The target is a C_GCAxxG_C_C family protein from Eubacteriales.

Target sequence: MGYEEIARANHRGGNNCSVSLYKTFATKLGMSEEEAARIAPPPRSEGGKCGGYLAGRKIVETLKPEAAEEFEKRFHEINGDDKCASLIMKRRLQGKNCNDLVGETAEIIESLLKSDVR

Starting minibinder sequence: NKKEEEERELLEKLRNLLEVLKEIFEKMKKRGADDEKLEKLFKKYKQMYIFVIFQVVKFQEEHQSDELYDMVEKAEYAVMKIEEEIERERRKRQ

Here is the predicted structure of the unmutated complex.
């Protein structure tokens, strides 16, 4: 099961977008899932920003800081914004939901972590 | 005032929608998500929900309300769970 599928399953299990992503990457972050749930950034913090964005940014910053700028670019290319309310609207207009955002964000993170073989 | 009254009206709309969506979800769990009447009712309330979200986003551009964001997240999760029940039932029939 890839990281996208794991993140989608965590979200379906009742976790918010931020916790879902942190639990998905907990092993790479060197922590338990319980610890991941405690430290995941709160959704709508930093001026109303999406929990998936906040978690994704922090995970990349922690694991591969040189990829953080590319995470920003890819997230915004797909979503156009990082604000929670705006993303809820855009996803519904596209026939998507928050589970799709969680899965797509996990896929971005995985791709960036794998992209450099140095 | 006018801003507070608009916020209260949006909160009430979201609370009412959330209550109905929760009832739909519970009935789908008991009767199956393939009930045509329940699916029609869900589609109606999903459209009403999307319309209210348009209003909330417009309101939030000028006025921040953590309570409105909170209610939108709860309603979004309720809609998602119903969508999953409908999809789960469709997969059983294939």
């Amino acid at each position: 099961m890839g990281y996208e599928e794991i993140a989608r399953a965590n979200h379906r299990g009742g976790n918010n977008c931020s916790v879902s992503l942190y639990k998905t990457f907990a092993t790479k972050l060197g922590m338990s899932e319980e610890e991941a749930a405690r430290i995941a950034p709160p959704p709508r913090s930093e001026g109303g920003k999406c929990g998936g964005y906040l978690a994704g940014r922090k995970i990349v910053e922690t694991l591969k800081p040189e990829a953080a700028e590319e995470f920003e670019k890819r997230f915004h290319e797909i979503n156009g914004d990082d604000k929670c309310a705006s993303l809820i609207m855009k996803r519904r207009l596209q026939g998507k939901n928050c589970n799709d955002l969680v899965g797509e964000t996990a896929e971005i993170i995985e791709s960036l972590l794998k992209s450099d073989v140095r | 005032n006018k801003k507070e009254e608009e916020e209260r009206e949006l909160l009430e709309k979201l609370r009412n929608l959330l209550e109905v969506l929760k009832e739909i979800f519970e009935k789908m769990k008991k009767r199956g998500a393939d009930d045509e009447k329940l699916e029609k009712l869900f589609k109606k309330y999903k459209q009403m929900y999307i319309f209210v979200i348009f209003q909330v986003v417009k309101f939030q551009e000028e006025h921040q309300s953590d309570e409105l964001y909170d209610m939108v997240e709860k309603a979004e999760y309720a809609v998602m769970k119903i969508e999953e029940e409908i999809e789960r039932e469709r997969r059983k029939r294939q």

Every structure and ranking here is a computed prediction of the interface, and none is a laboratory measurement.

Step 1 substitutes L18A, M71E and E73A in the binder, and the variant ranks lower than the starting design. It cannot be placed reliably on the target. Beforehand, L18 and M71 have no consistent target contact and E73 only grazes the target's P43, R44 and C84, so the contacts do little to explain the drop.

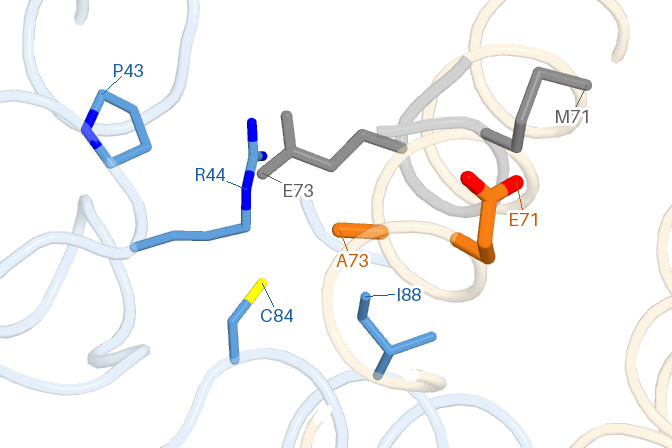
E73A and M71E near the target's P43, R44, C84 and I88, with old side chains in gray, new ones in orange and target residues in blue. Dashes in these pictures mark polar contacts in a single prediction; some don't hold up in repeat predictions, and the text doesn't count them.

Step 2, with I53V, Y69Q and E76G, ranks far lower, and its binding mode is uncertain. In the running best, I53 rests on the target's I88 and M89, Y69 on its R44 and A85, and E76 forms a salt bridge with its R92. Glycine removes that charge and tends to destabilize helices, making it a plausible contributor.

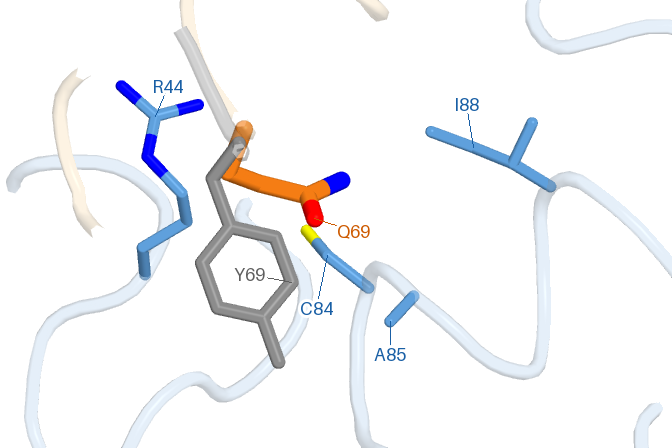
Y69Q beside the target's R44, C84, A85 and I88.

Step 3 makes K46Y and E84D and ranks about level with the running best, which stays. Tyrosine lies against the target's R92, where lysine had put a like charge. D84 keeps the salt bridge to the target's R12 but loses the longer glutamate's packing. Relieving the apparent repulsion brings no net gain in this pairing.

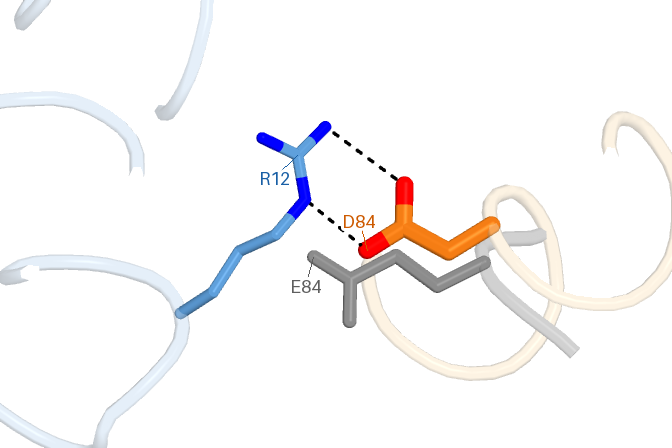
E84D next to the target's R12.

Step 4 combines D70T, E76K and M80F and ranks lower, with no dependable placement. The substitutions remove the acids that pair with the target's R44 and R92, and replace a methionine lying against its H11 and N99. Lysine at 76 would probably repel the arginine that glutamate attracts.

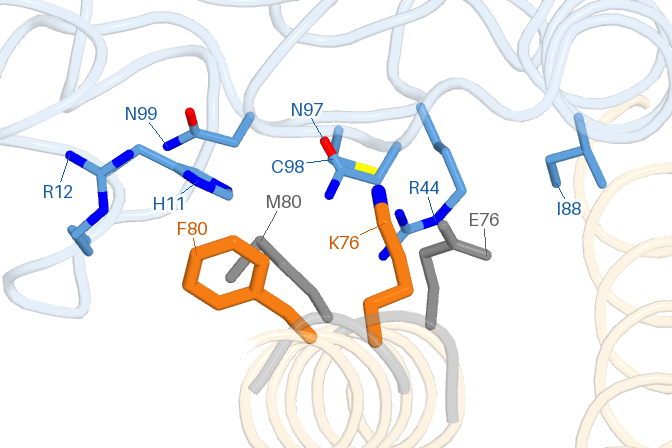
M80F and E76K among the target's H11, R12, R44, I88, N97, C98 and N99.

In step 5, I53L, K81A and E83P rank lower and leave the complex poorly defined. In the running best, K81 hydrogen-bonds to the backbone of the target's R12, while E83 pairs with its R92 and hydrogen-bonds to its N97. Neither replacement can make those bonds, and proline may also distort the binder's third helix.

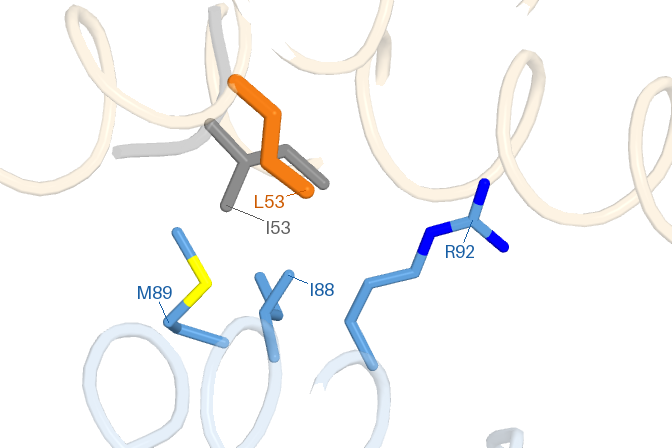
I53L by the target's I88, M89 and R92.

Step 6 pairs F54M with E76K and ranks far lower, again without a trustworthy pose. F54 had covered the target's M89 and L93. Methionine keeps that position hydrophobic, so the charge reversal beside the target's R92 is the likelier cause, though this step cannot separate the two.

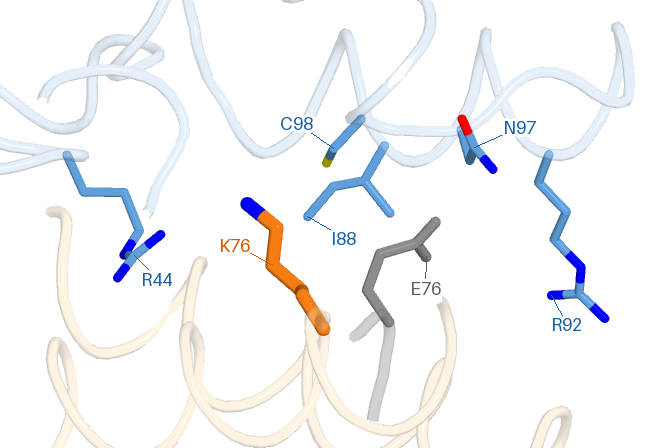
E76K near the target's R44, I88, R92, N97 and C98.

With E73L and E83D, step 7 ranks lower, and the binder's position is unresolved. E73 had only slight contact to lose. Aspartate keeps the charge of E83 but is one carbon shorter, so it may struggle to reach both R92 and N97 on the target.

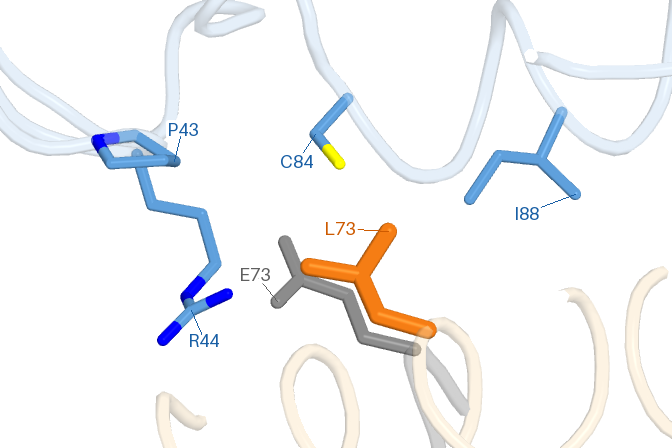
E73L facing the target's P43, R44, C84 and I88.

Step 8 brings in V57L, Y69H and E73A and ranks far lower. No reliable complex emerges. V57 and Y69 both sit against the target's small A85, and V57 also meets its M89. Reshaping both side chains could spoil that fit, but the cause remains open.

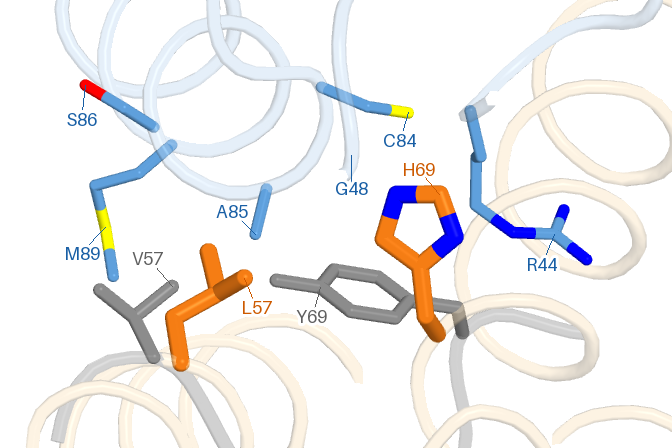
V57L and Y69H, overlaid on the earlier design's pose, with the target's R44, G48, C84, A85, S86 and M89.

Step 9, carrying K46D, Y69V and K81Q, ranks lower and gives an uncertain pose. An acid at 46 should in principle suit the target's nearby R92. Any such benefit may be outweighed by replacing the ring that lies on the target's R44 and the lysine that bonds to its R12 backbone.

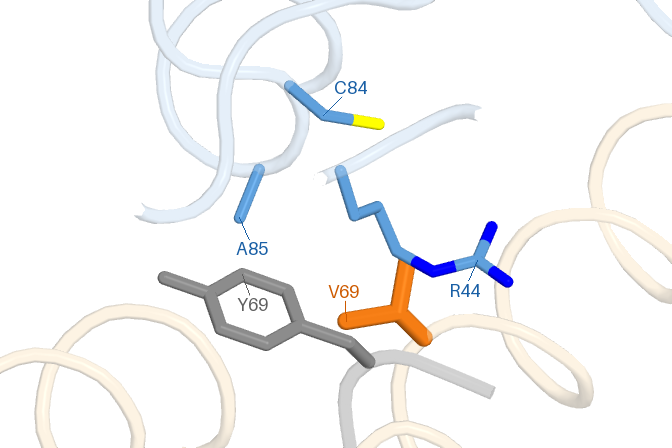
Y69V beside the target's R44, C84 and A85.

Y69L, D70S and E83P make step 10 rank far lower, with no convincing placement. The variant gives up the acids paired with the target's R44 and R92, changes the packing against R44, and puts proline in a helix. Any of these could contribute.

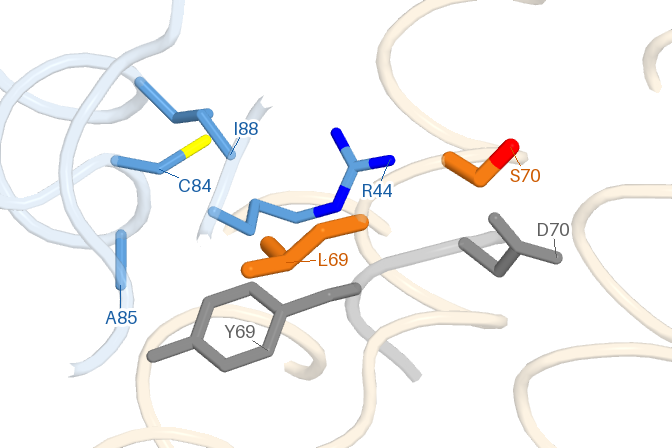
Y69L and D70S near the target's R44, C84, A85 and I88.

Step 11 introduces F54L, V57I and Y69R and ranks about the same, so it is not kept. The binder shifts: L54 meets the target's A85 and M89, I57 moves to its R44, and R69 lies along its P42 and P43, hydrogen-bonding to the P43 backbone. The binder's Q60 gains a hydrogen bond to R44, but D70 loses its salt bridge there and K81 its bond to the target's R12. Gains and losses appear to cancel.

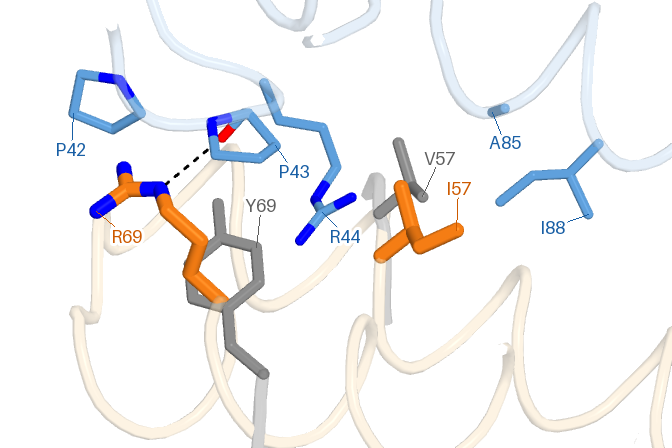
Y69R and V57I with the target's P42, P43, R44, A85 and I88, the old binder overlaid on the new pose.

Step 12 tries F54L, D70F and E83Q and ranks far lower, its pose undetermined. F54L was tolerated in the previous combination, so suspicion falls on neutralizing D70 and E83, the partners of the target's R44 and R92. Glutamine can hydrogen-bond but cannot form a salt bridge.

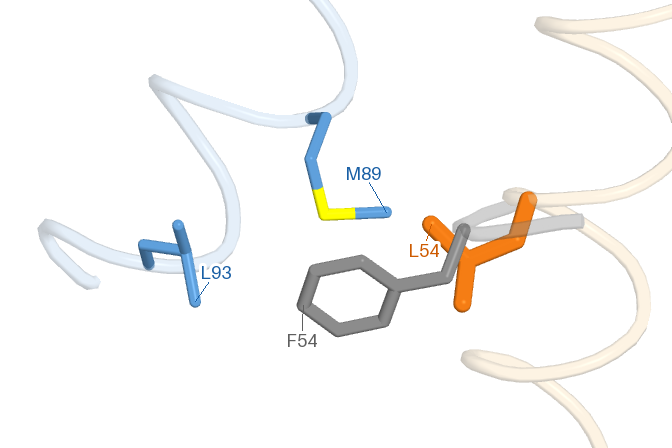
F54L by the target's M89 and L93.

In step 13, Y77K and E84D leave the ranking essentially unchanged and are not carried forward. Tyrosine's contact with the target's G14 gives way to a hydrogen bond from lysine to the backbone of its N15. D84 still pairs with the target's R12, while K81 loses its bond to that residue. The ring at 77 seems dispensable.

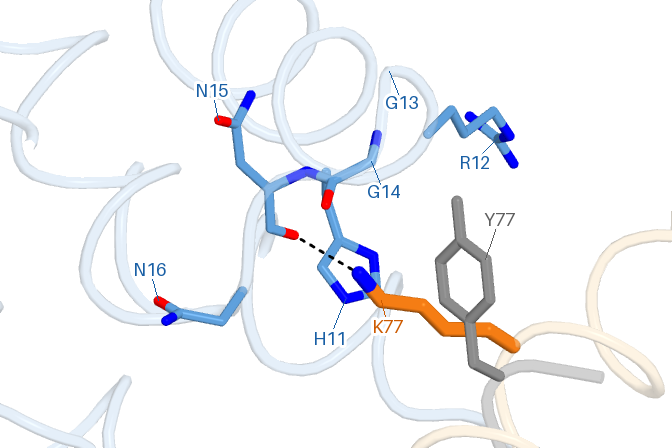
Y77K alongside the target's H11 through N16.

Step 14 makes Y69T, E73Y and Y77M, ranks far higher and becomes the running best. Y73 lies firmly against the target's R44 and C84, which glutamate only brushed, and the smaller T69 meets the same pair. M77 trades the target's G14 for its C98. The binder's V72, E76 and M80 add contacts with the target's A85, I88 and N97, respectively.

An aromatic face suits both arginine's flat end and cysteine's sulfur, and shrinking 69 may make room for the ring one helical turn away. No single substitution can take the credit, however. The rise comes despite losing the K81 hydrogen bond and the E84 salt bridge to the target's R12, suggesting that neither is essential.

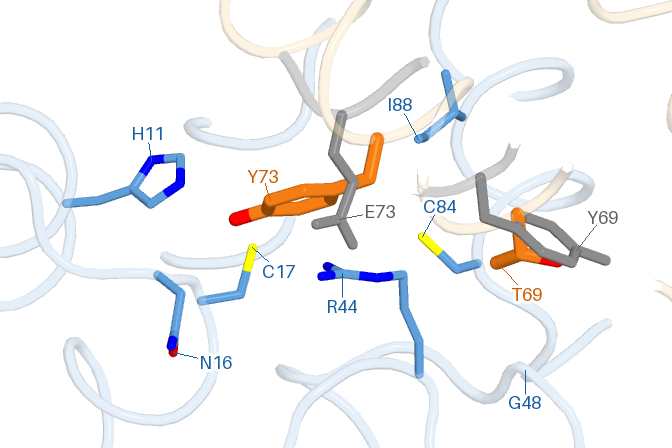
Y69T and E73Y among the target's H11, N16, C17, R44, G48, C84 and I88.

Step 15 adds D66T and Y73W and ranks far lower than the new running best. W73 leaves the target's R44 and C84 for its G14, N15 and N16, and the binder shifts. I53 and V57 come off the target's M89 and D70 loses its salt bridge, although some new contacts form. D66 had only skimmed the target's G47 and G48, so the likelier explanation is that tryptophan is too bulky for the tyrosine's site.

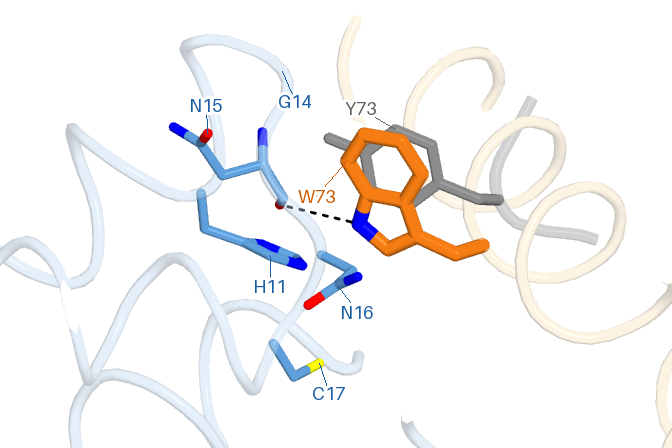
Y73W with the target's H11, G14, N15, N16 and C17, the old binder overlaid on the new pose.

With I53V, Q60L and M80F, step 16 ranks higher and takes over as the running best. V53 keeps the contact with the target's M89, and L60, like glutamine, hardly reaches its A85. The clearest change is at 80, where phenylalanine retains the target's H11, N97 and N99 and exchanges C98 for R12. A broad ring may fit well between these histidine, arginine and amide side chains. I53V and M80F each appeared in a lower-ranked variant earlier, with other partners and on a different background.

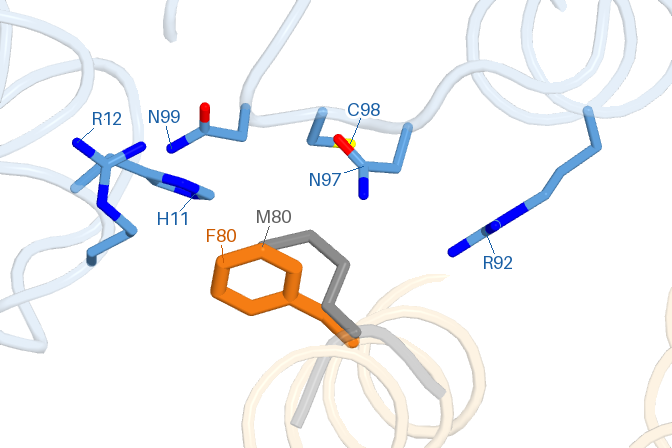
M80F among the target's H11, R12, R92, N97, C98 and N99.

Step 17, K81Q with E83D, ranks lower. Position 81 has no lasting target contact before or after. D83 keeps the salt bridge to the target's R92 but loses the hydrogen bond to its N97, and the binder's E76 slips off the target's C98. As step 7 suggested, glutamate's extra length seems useful.

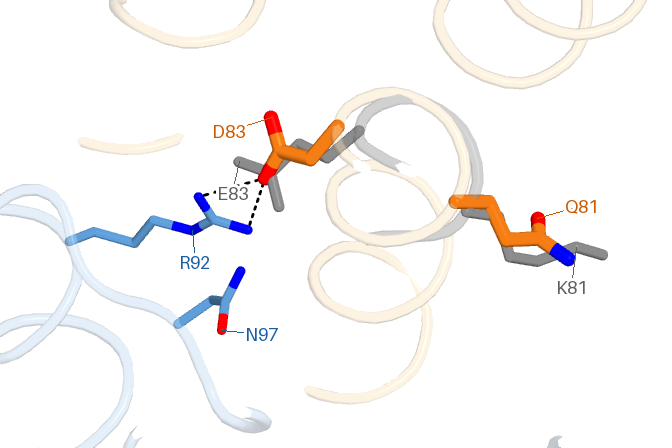
E83D and K81Q shown with the target's R92 and N97.

L21F and F54M rank higher in step 18, and both join the running best. Position 21, in the binder's first helix, stays clear of the target, and M54 contacts the target's M89 just as phenylalanine did. The contacts do not explain the gain, which could involve the binder's internal packing. The result does strengthen the case that E76K caused the drop in step 6.

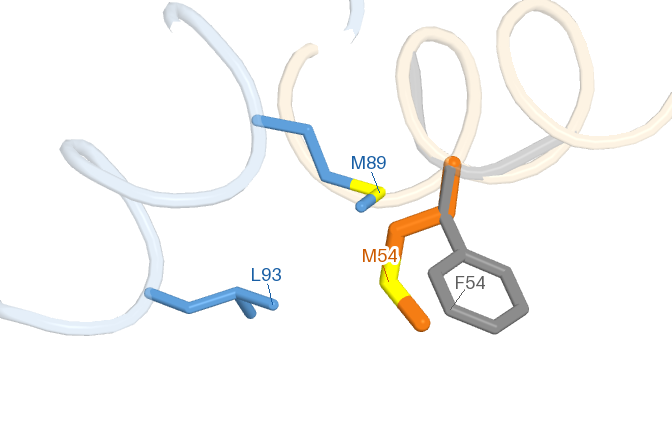
F54M beside the target's M89 and L93.

Step 19 applies V53Y, E76K and E84D and ranks far lower, with no credible pose. E76 had paired with the target's R92 while lying against its I88 and C98, and lysine reverses that charge. Tyrosine may also crowd the target's M89, where valine fits. E84D, present in two level-ranking variants, is the least likely cause.

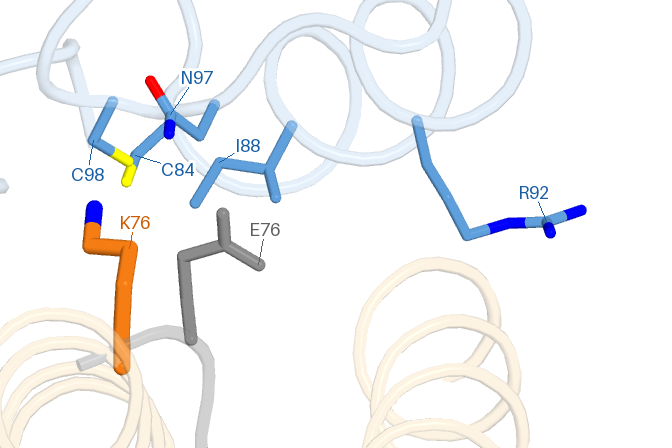
E76K near the target's C84, I88, R92, N97 and C98.

The best design overall comes from step 18 and carries L21F, I53V, F54M, Q60L, Y69T, E73Y, Y77M and M80F. It ranks far higher than the start, and its interface is predicted with confidence.

Final sequence: NKKEEEERELLEKLRNLLEVFKEIFEKMKKRGADDEKLEKLFKKYKQMYIFVVMQVVKFLEEHQSDELTDMVYKAEMAVFKIEEEIERERRKRQ

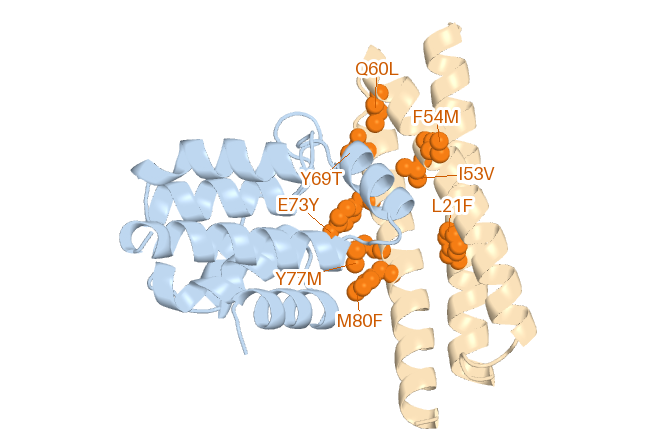
The final complex, with the target in pale blue, the binder in pale orange and side chains that differ from the start as orange spheres.

The predictions favor a binder that covers the target's A85, S86, I88 and M89 with modest hydrophobic side chains, here V53, M54, V57 and V72, with I50 resting against the target's R92. They favor tyrosine at 73 against the target's R44 and C84, together with a small threonine at 69, and phenylalanine at 80 among the target's H11, R12, N97 and N99.

Around this packing, they favor acids facing the target's arginines: D70 for R44, and E76 and E83 for R92, with E83 long enough to reach the target's N97 too. Every variant that replaces one of these acids ranks lower, though always alongside other substitutions. Polar bonds to the target's R12 appear optional, and the binder's K46 is tolerated near R92.

The changes to avoid, on these predictions, are lysine or glycine at 76, a shorter or uncharged residue at 83 (proline included), loss of the acid at 70, tryptophan at 73 and possibly a large ring at 53.